Mutating a minibinder against a DUF306 protein

The starting design is a 64-residue minibinder that lays a strand and a helix against a DUF306 domain-containing protein from Leadbetterella byssophila. All the structures and binding effects here come from computation, not from experiment.

Target sequence: MLVVLLSSCADLKEETQYNGALSGGEFEISSLLRNKWRLEAYETGPVSKSVLIEFRPQKNLQGNYILSGISAVNFFEAGFHVGKENALQIAQLSVTEIAGMKAEMEFEEEYFRRLSEIKAYFFRNSRLVLTDLKGHEMIFRPEK

Starting binder: MEKPFAPVRQGGKTYLVFYRKSPDRITFRIIDEKGRTIEFEVDAKLGELDKFSEIVKHIRILAQ

Here is the predicted structure of the unmutated complex.
């Protein structure tokens, strides 16, 4: 059976790392590694589809740590780097092109667009919050 | 017998991914838009996210 993929996620052009490998300072990432995280809400309220993510301590060829996950229908992986004051940058997104239902594909498009815009992270009430520092939030609960 | 896996989108490019499976190993073959290829082998029992992470690692090698 041929699995025909419609682009289920917006083509995330993201980019990319900090002009190359993240050499230089190493910032503590243990709080991100503590749990797998399940997307619970945006700033606008609860989400309708499942996303599970995992921050990993291994580095890719560009020197970024690895963010791995499953969105509504697709696997994805990106590099991430942390910096001062909980800066968080996500780069080099790879996503499978598995076709889903229209609602799943629309959800994934918004999810990956938001993910590509993240600039920082923080914790609130045991939730991980990823933010673009412009009022948008992606709120994750711990998953075990 | 080689079977398709889902294509992978990265950096504005699409990579075709195929695999062939034996009882304890899976061999993946990845092809970029210019026809360049890379092959690698993993333990068949590896979890699905870990298998995908290996695919992404080899896409990045191929993209260099």
């Amino acid at each position: 059976m041929l699995v025909v993929l419609l682009s289920s996620c917006a083509d995330l052009k993201e980019e990319t790392q900090y002009n190359g490998a993240l050499s230089g300072g190493e910032f503590e990432i243990s709080s991100l590694l503590r749990n797998k995280w399940r997307l619970e809400a945006y700033e606008t309220g609860p989400v309708s589809k499942s996303v599970l993510i995992e921050f990993r301590p291994q580095k890719n060829l560009q020197g970024n740590y690895i963010l791995s996950g499953i969105s509504a229908v697709n696997f994805f992986e990106a590099g991430f780097h942390v910096g001062k004051e909980n800066a968080l940058q996500i780069a080099q997104l790879s996503v499978t092109e598995i076709a889903g239902m229209k609602a799943e594909m629309e959800f994934e498009e918004e999810y990956f667009r938001r993910l590509s815009e993240i600039k920082a992270y923080f914790f609130r009430n045991s939730r991980l919050v990823l933010t673009d520092l412009k009022g948008h939030e992606m709120i994750f609960r711990p998953e075990k | 017998m080689e079977k398709p896996f889902a294509p992978v989108r990265q950096g504005g490019k699409t990579y075709l991914v195929f695999y062939r499976k034996s009882p304890d190993r899976i061999t993946f073959r990845i092809i970029d838009e210019k026809g360049r290829t890379i092959e690698f082998e993993v333990d068949a029992k590896l979890g699905e996210l870990d298998k995908f992470s290996e695919i992404v690692k080899h896409i990045r090698i191929l993209a260099q």

The binder's first strand and the loop before it follow the target's edge, with backbone hydrogen bonds from Pro7 to target Glu97 and from Arg9 to target Val95. The helix lies across the target's strands. Its Leu49 and Phe52 gather around target Phe75, while its Asp50, Ser53 and Arg60 make polar contacts with target Arg56, Glu77 and Gln92, respectively.

Each mutant is built on and compared with the template, the best design up to that point. Mutations always refer to the binder.

The first mutant combines L49V, F52V, I61V and Q64H. Leu49 rests on target Gly69, Ile70 and Phe75, and Phe52 on Phe75, Phe76, Glu77 and Thr96, while binder Ile61 and Gln64 only graze target Leu61. The predicted effect is negative. Val49 loses Gly69, and Val52 loses Phe76 and Glu77. The valines probably leave this patch underfilled, though the four mutations cannot be judged separately.

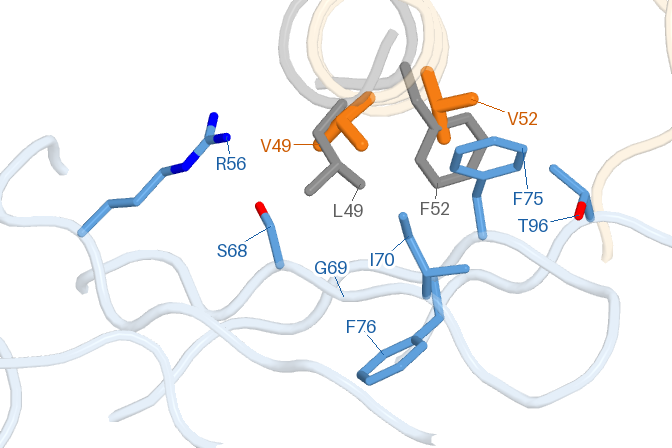
L49V and F52V near target Ile70, Phe75 and Thr96, with old side chains in gray, new ones in orange and target residues in blue. Only one of the repeated predictions is pictured each time, with dashes for its possible hydrogen bonds; the discussion ignores those that don't recur across predictions.

Next come I26V and S53H. Ile26 has no lasting contact with the target, and Ser53 hydrogen-bonds to target Glu77. This mutant is expected to be a stronger binder and becomes the template. His53 keeps the hydrogen bond and also leans against target Ile66 and Glu77. A ring that both bonds and fills space is the likely benefit, although Val26, still off the interface, may contribute.

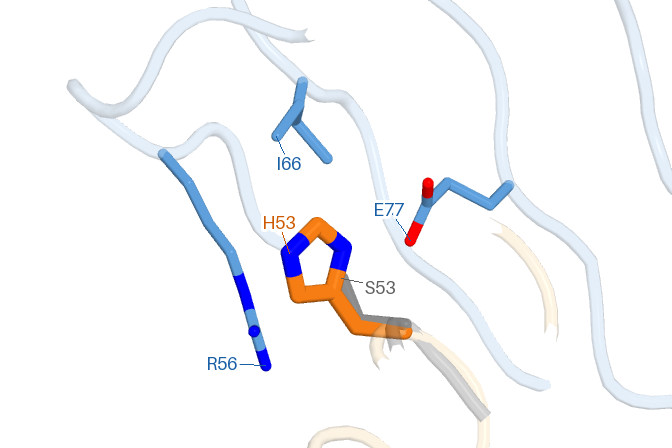
S53H beside target Arg56, Ile66 and Glu77.

H53W replaces that histidine, which touches target Ile66 and bonds to Glu77, with a larger ring. The predicted effect is strongly negative. Yet tryptophan keeps those interactions and adds target Gln58, so the contacts don't explain the loss. Its bulk may be hard to accommodate.

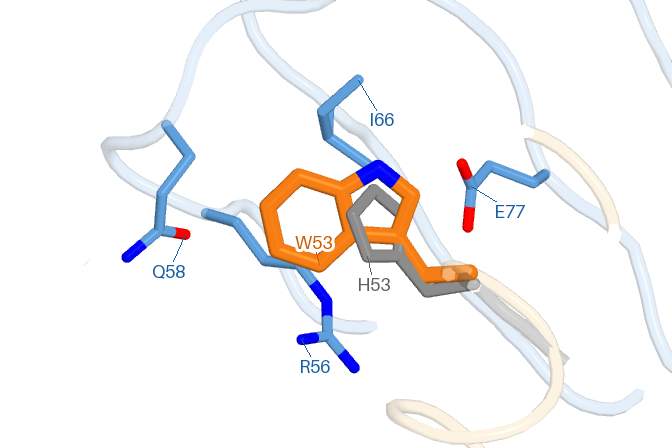
H53W with target Gln58, Ile66 and Glu77.

P7V, R9Y, T14V and F52M arrive together. Pro7 and Arg9 make the backbone bonds to target Glu97 and Val95, Thr14 brushes Glu97, and Phe52 covers the patch around target Phe75. A much weaker binder is expected. The complex cannot be modelled reliably, perhaps because the strand pairing and the helix packing are disturbed at once.

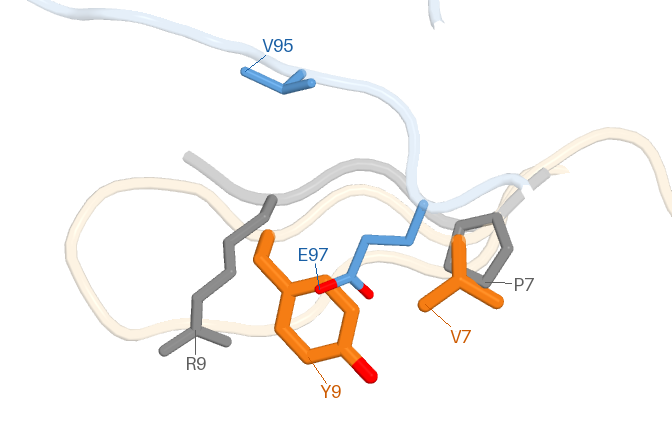
R9Y and P7V near target Val95 and Glu97, with the mutant laid onto the template's pose.

Another mutant pairs V8A with R60K. Val8 sits against target Thr96, and Arg60 lies along target Gln92 and hydrogen-bonds to its backbone. Here the predicted effect is negative. Ala8 only skims the target, Lys60 trades Gln92 for a hydrogen bond to target Gln62, and binder Phe5 slips off Thr96. Phe52 gains target Ser94 and Val95, but that apparently does not make up for the losses.

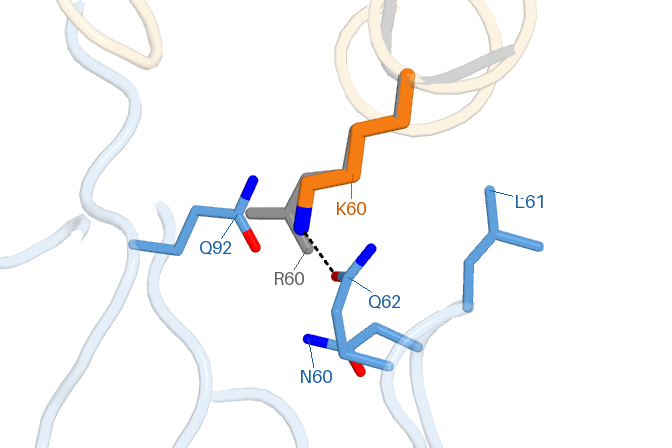
R60K near target Gln62 and Gln92, with the template laid onto the mutant's pose.

R60F puts an aromatic ring in place of the same arginine, with its bond to target Gln92. The result is expected to be a stronger binder, and Phe60 joins the template. The hydrogen bond is gone, but the ring contacts both target Gln62 and Gln92. Glutamine's flat amide can stack against an aromatic face, which may be why a nonpolar residue suits this polar spot.

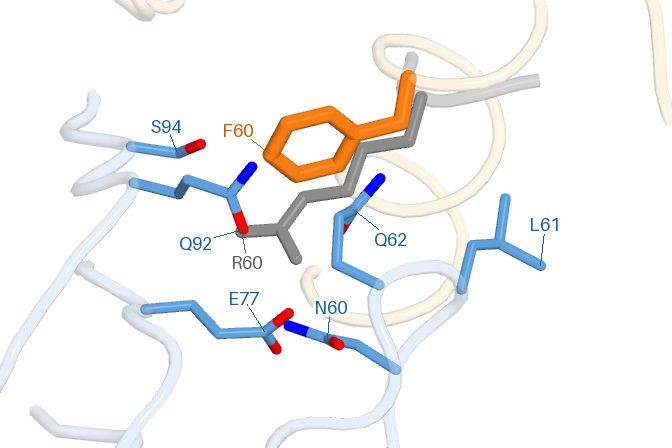
R60F among target Leu61, Gln62 and Gln92.

F60W then enlarges the ring that meets target Gln62 and Gln92. The predicted effect is neutral, so phenylalanine stays. Tryptophan touches the same glutamines, suggesting that the smaller ring already covers the useful surface.

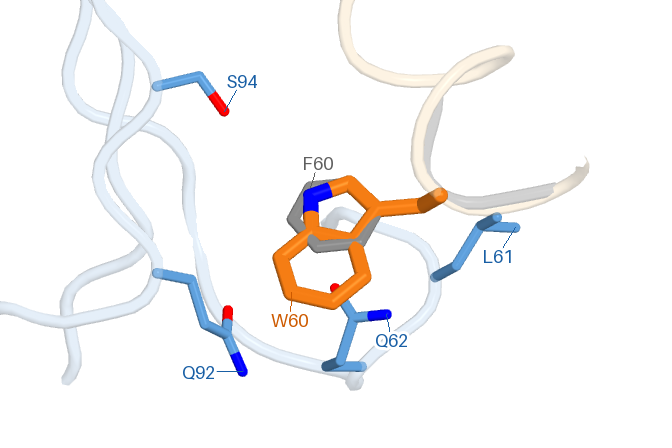
F60W near target Gln62 and Gln92, with the template laid onto the mutant's pose.

L49E, F52M, V56W and F60L all fall on the helix. Leu49 and Phe52 flank target Phe75, Val56 meets target Glu77 and Ser94, and Phe60 meets the glutamines. This mutant is expected to be a far weaker binder. No dependable pose emerges, so any explanation is tentative, but a charge on a hydrophobic patch, a bulky residue in a small space and the loss of two phenylalanines could each hurt.

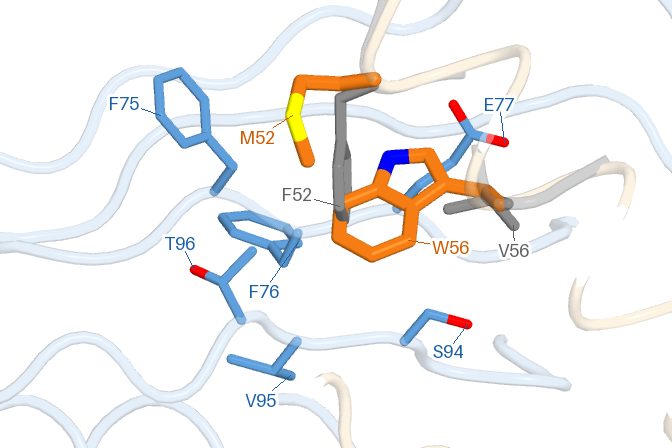
V56W and F52M by target Phe75, Glu77 and Ser94.

The next combination is F5W, E54H, K57R and F60W. Phe5 lies on target Phe75 and Thr96, Glu54 is off the interface, Lys57 touches target Leu61, and Phe60 touches target Gln62 and Gln92. The predicted effect is positive, and all four mutations enter the template. Each new residue keeps its predecessor's partners, while binder Gln10 gains a hydrogen bond to target Ser94. F60W alone was neutral, so the gain probably involves the other mutations, but the contacts don't reveal which.

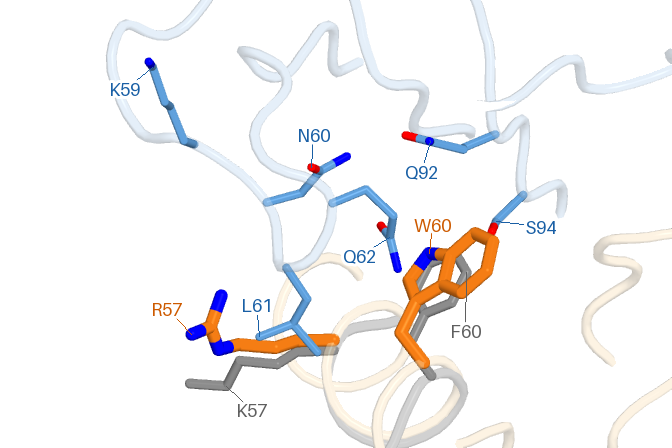
F60W and K57R near target Leu61, Gln62 and Gln92.

V8A is now paired with F52M. In this template Val8 only lightly meets target Ser94, Val95 and Thr96, whereas Phe52 spans Phe75, Phe76, Glu77, Ser94 and Thr96. The predicted effect is sharply negative. Met52 lets go of Glu77, and Ala8 of Ser94. A flexible methionine may be a poor substitute for a broad, rigid ring, though V8A could share the blame.

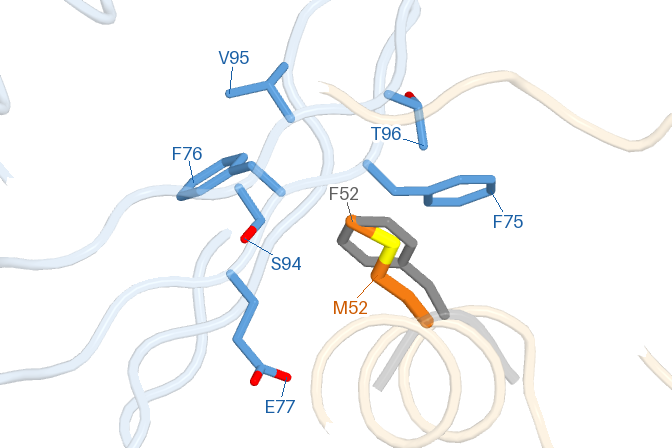
F52M over target Phe75, Phe76, Glu77 and Thr96.

F52R changes only that phenylalanine, with its reach from target Phe75 to Thr96. The mutant is expected to be a much weaker binder. Arg52 retains just Phe75 and forms no salt bridge with target Glu77. Binder Glu48 and Leu49 also lose their hold on the patch, which suggests that Phe52 seats this whole end of the helix.

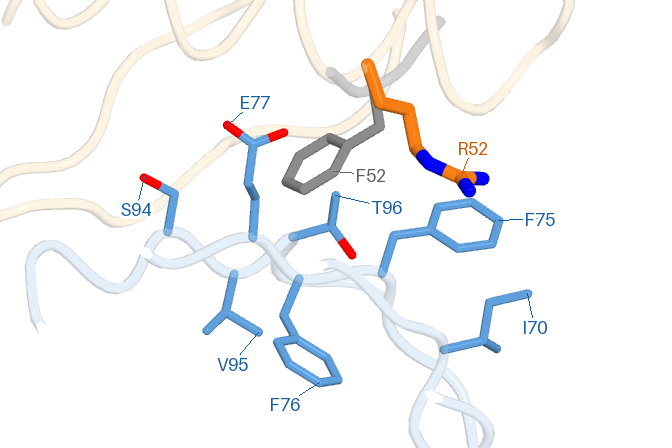
F52R with target Ile70, Phe75, Glu77 and Thr96.

E48M and Q64M introduce two methionines. Glu48 touches target Phe75, and Gln64, at the binder's tip, grazes target Leu61. Predicted binding is essentially unchanged, and the template stands. Met48 keeps Phe75 and Met64 settles against Leu61, but these contacts may be too exposed to add much.

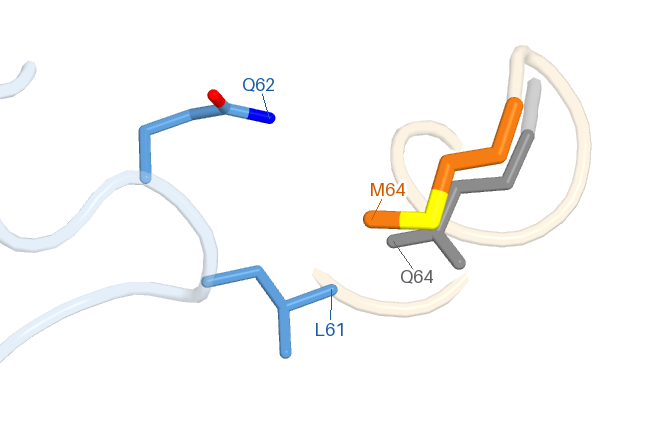
Q64M beside target Leu61 and Gln62.

R9Y, T14N, D50A and F52M follow. Arg9 bonds to the backbone of target Val95 and lies against Glu97, which Thr14 also brushes. Asp50 forms a salt bridge with target Arg56, and Phe52 covers the Phe75 patch. The predicted effect is severely negative, with no trustworthy model of the complex. Alanine cannot keep the salt bridge, but the earlier mutant carrying R9Y and F52M also lacked a reliable pose, so those two are suspects as well.

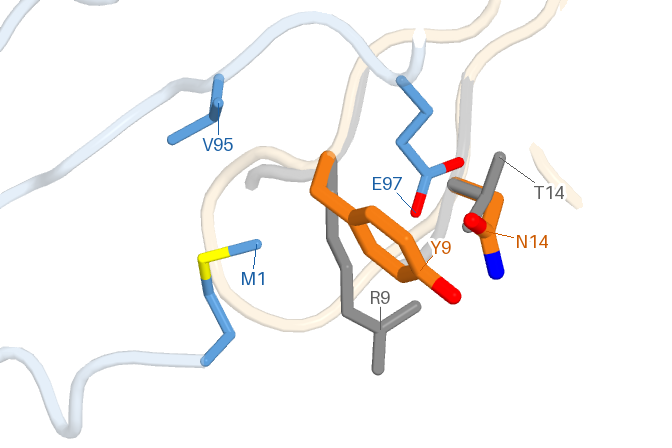
R9Y and T14N near target Val95 and Glu97, with the mutant laid onto the template's pose.

W5F comes with R20E, I31V and E39Q. Trp5 rests on target Phe75 and Thr96, and the other three sit on strands without regular target contact. The mutant is expected to bind about as well as the template, which is kept. Phe5 has the same partners as tryptophan, though binder Phe52 loses target Ser94. Either ring seems adequate at position 5.

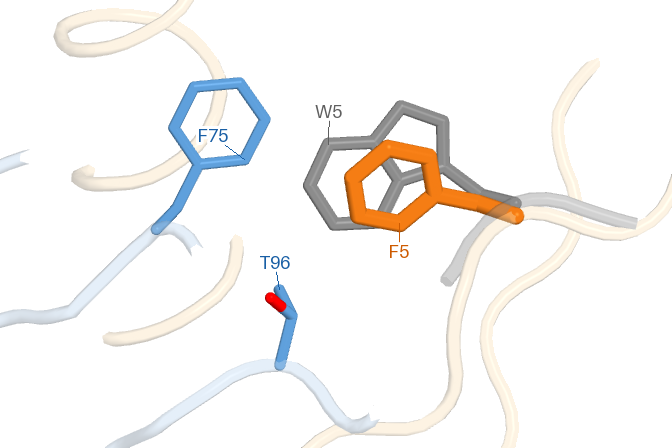
W5F against target Phe75 and Thr96, with the template laid onto the mutant's pose.

D50Q and R57L remove two charges from the helix. Asp50 pairs with target Arg56, and Arg57 lies against target Leu61. A far weaker binder is expected. Gln50 still hydrogen-bonds to Arg56, and Leu57 still meets Leu61. The clearest difference is the missing salt bridge, which a neutral amide probably cannot replace, but R57L may matter too.

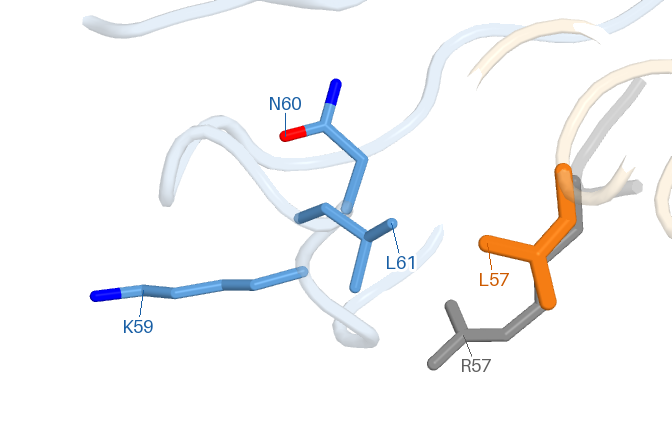
R57L near target Lys59, Asn60 and Leu61.

L49P alters the leucine that covers target Gly69, Ile70 and Phe75. Its predicted effect is negative. Proline reaches only Phe75, and elsewhere binder Trp5 loses Phe75 and Phe52 loses target Glu77. As with valine, the side chain seems too short, and proline may also distort the helix.

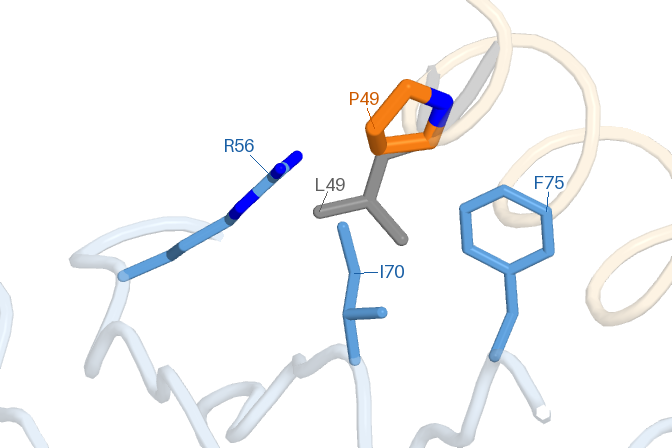
L49P near target Ile70 and Phe75, with the template laid onto the mutant's pose.

A6Q lengthens a loop residue that sits against target Thr96 and Ile98. This mutant is expected to be a weaker binder. Gln6 keeps both partners, while binder Phe52 loses target Glu77. The larger, polar side chain may nudge the binder out of position, though the contacts give only a hint.

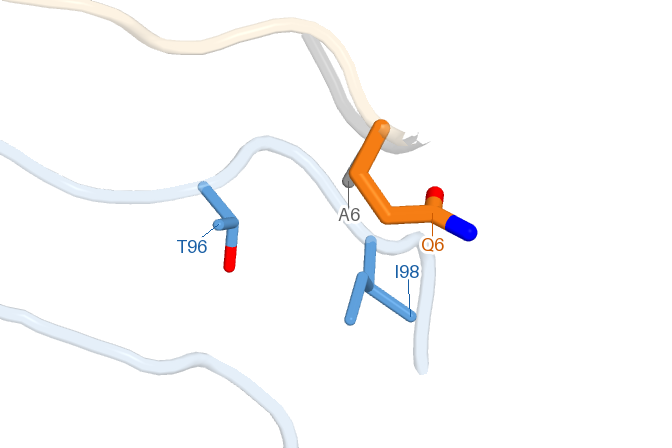
A6Q next to target Thr96 and Ile98.

R9L and V56L add two leucines. Arg9 bonds to the backbone of target Val95 and lies against Glu97, and Val56 touches target Glu77 and Ser94. The predicted effect is strongly negative. Both leucines keep those contacts, but binder Trp60 leaves the glutamines for target Leu61. Leu56 may crowd the ring a helical turn away, and Leu9 offers no positive charge to Glu97; either could be responsible.

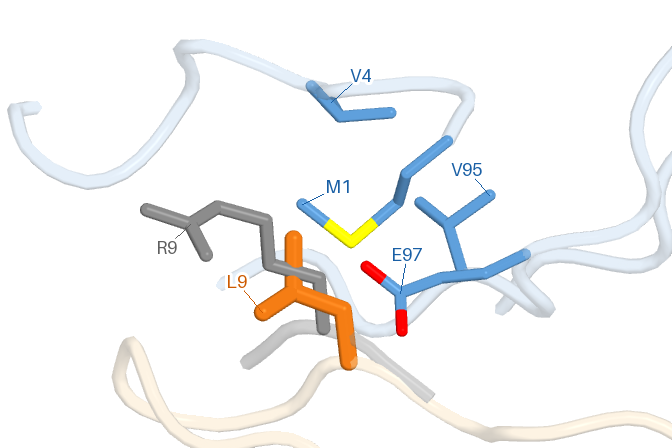
R9L near target Val95 and Glu97.

The best design overall is therefore the template carrying F5W, I26V, S53H, E54H, K57R and R60W. It is expected to be a much stronger binder than the starting design, and its interface is modelled with confidence.

Final binder: MEKPWAPVRQGGKTYLVFYRKSPDRVTFRIIDEKGRTIEFEVDAKLGELDKFHHIVRHIWILAQ

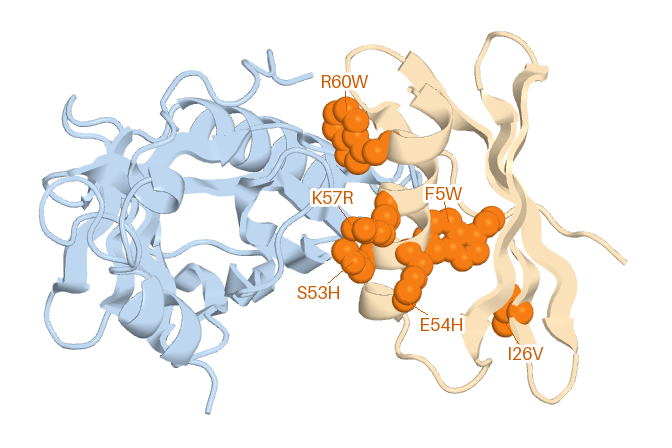
The whole final complex, with the target in pale blue, the binder in pale orange and side chains that differ from the start as orange spheres.

For this target, the predictions favor a hydrophobic core around its Phe75, supplied by the binder's Phe52, Leu49 and an aromatic residue at position 5. Phe52 looks especially important, since every mutant that replaces it is predicted to be weaker, although only arginine was tried alone. Around the core they favor histidine at binder position 53 for target Glu77, phenylalanine or tryptophan at 60 for target Gln62 and Gln92, and a small alanine at 6 for target Thr96 and Ile98.

On less direct evidence, they also favor keeping the binder's Asp50 opposite target Arg56, Arg57 against target Leu61, valines at 8 and 56, and Pro7 and Arg9 paired with the target's edge. The things to avoid are shorter or charged residues at 49 and 52, and extra bulk at 6, at 56 or beyond histidine at 53. Added hydrophobic contact at the rim, at 48 and 64, brings no predicted gain.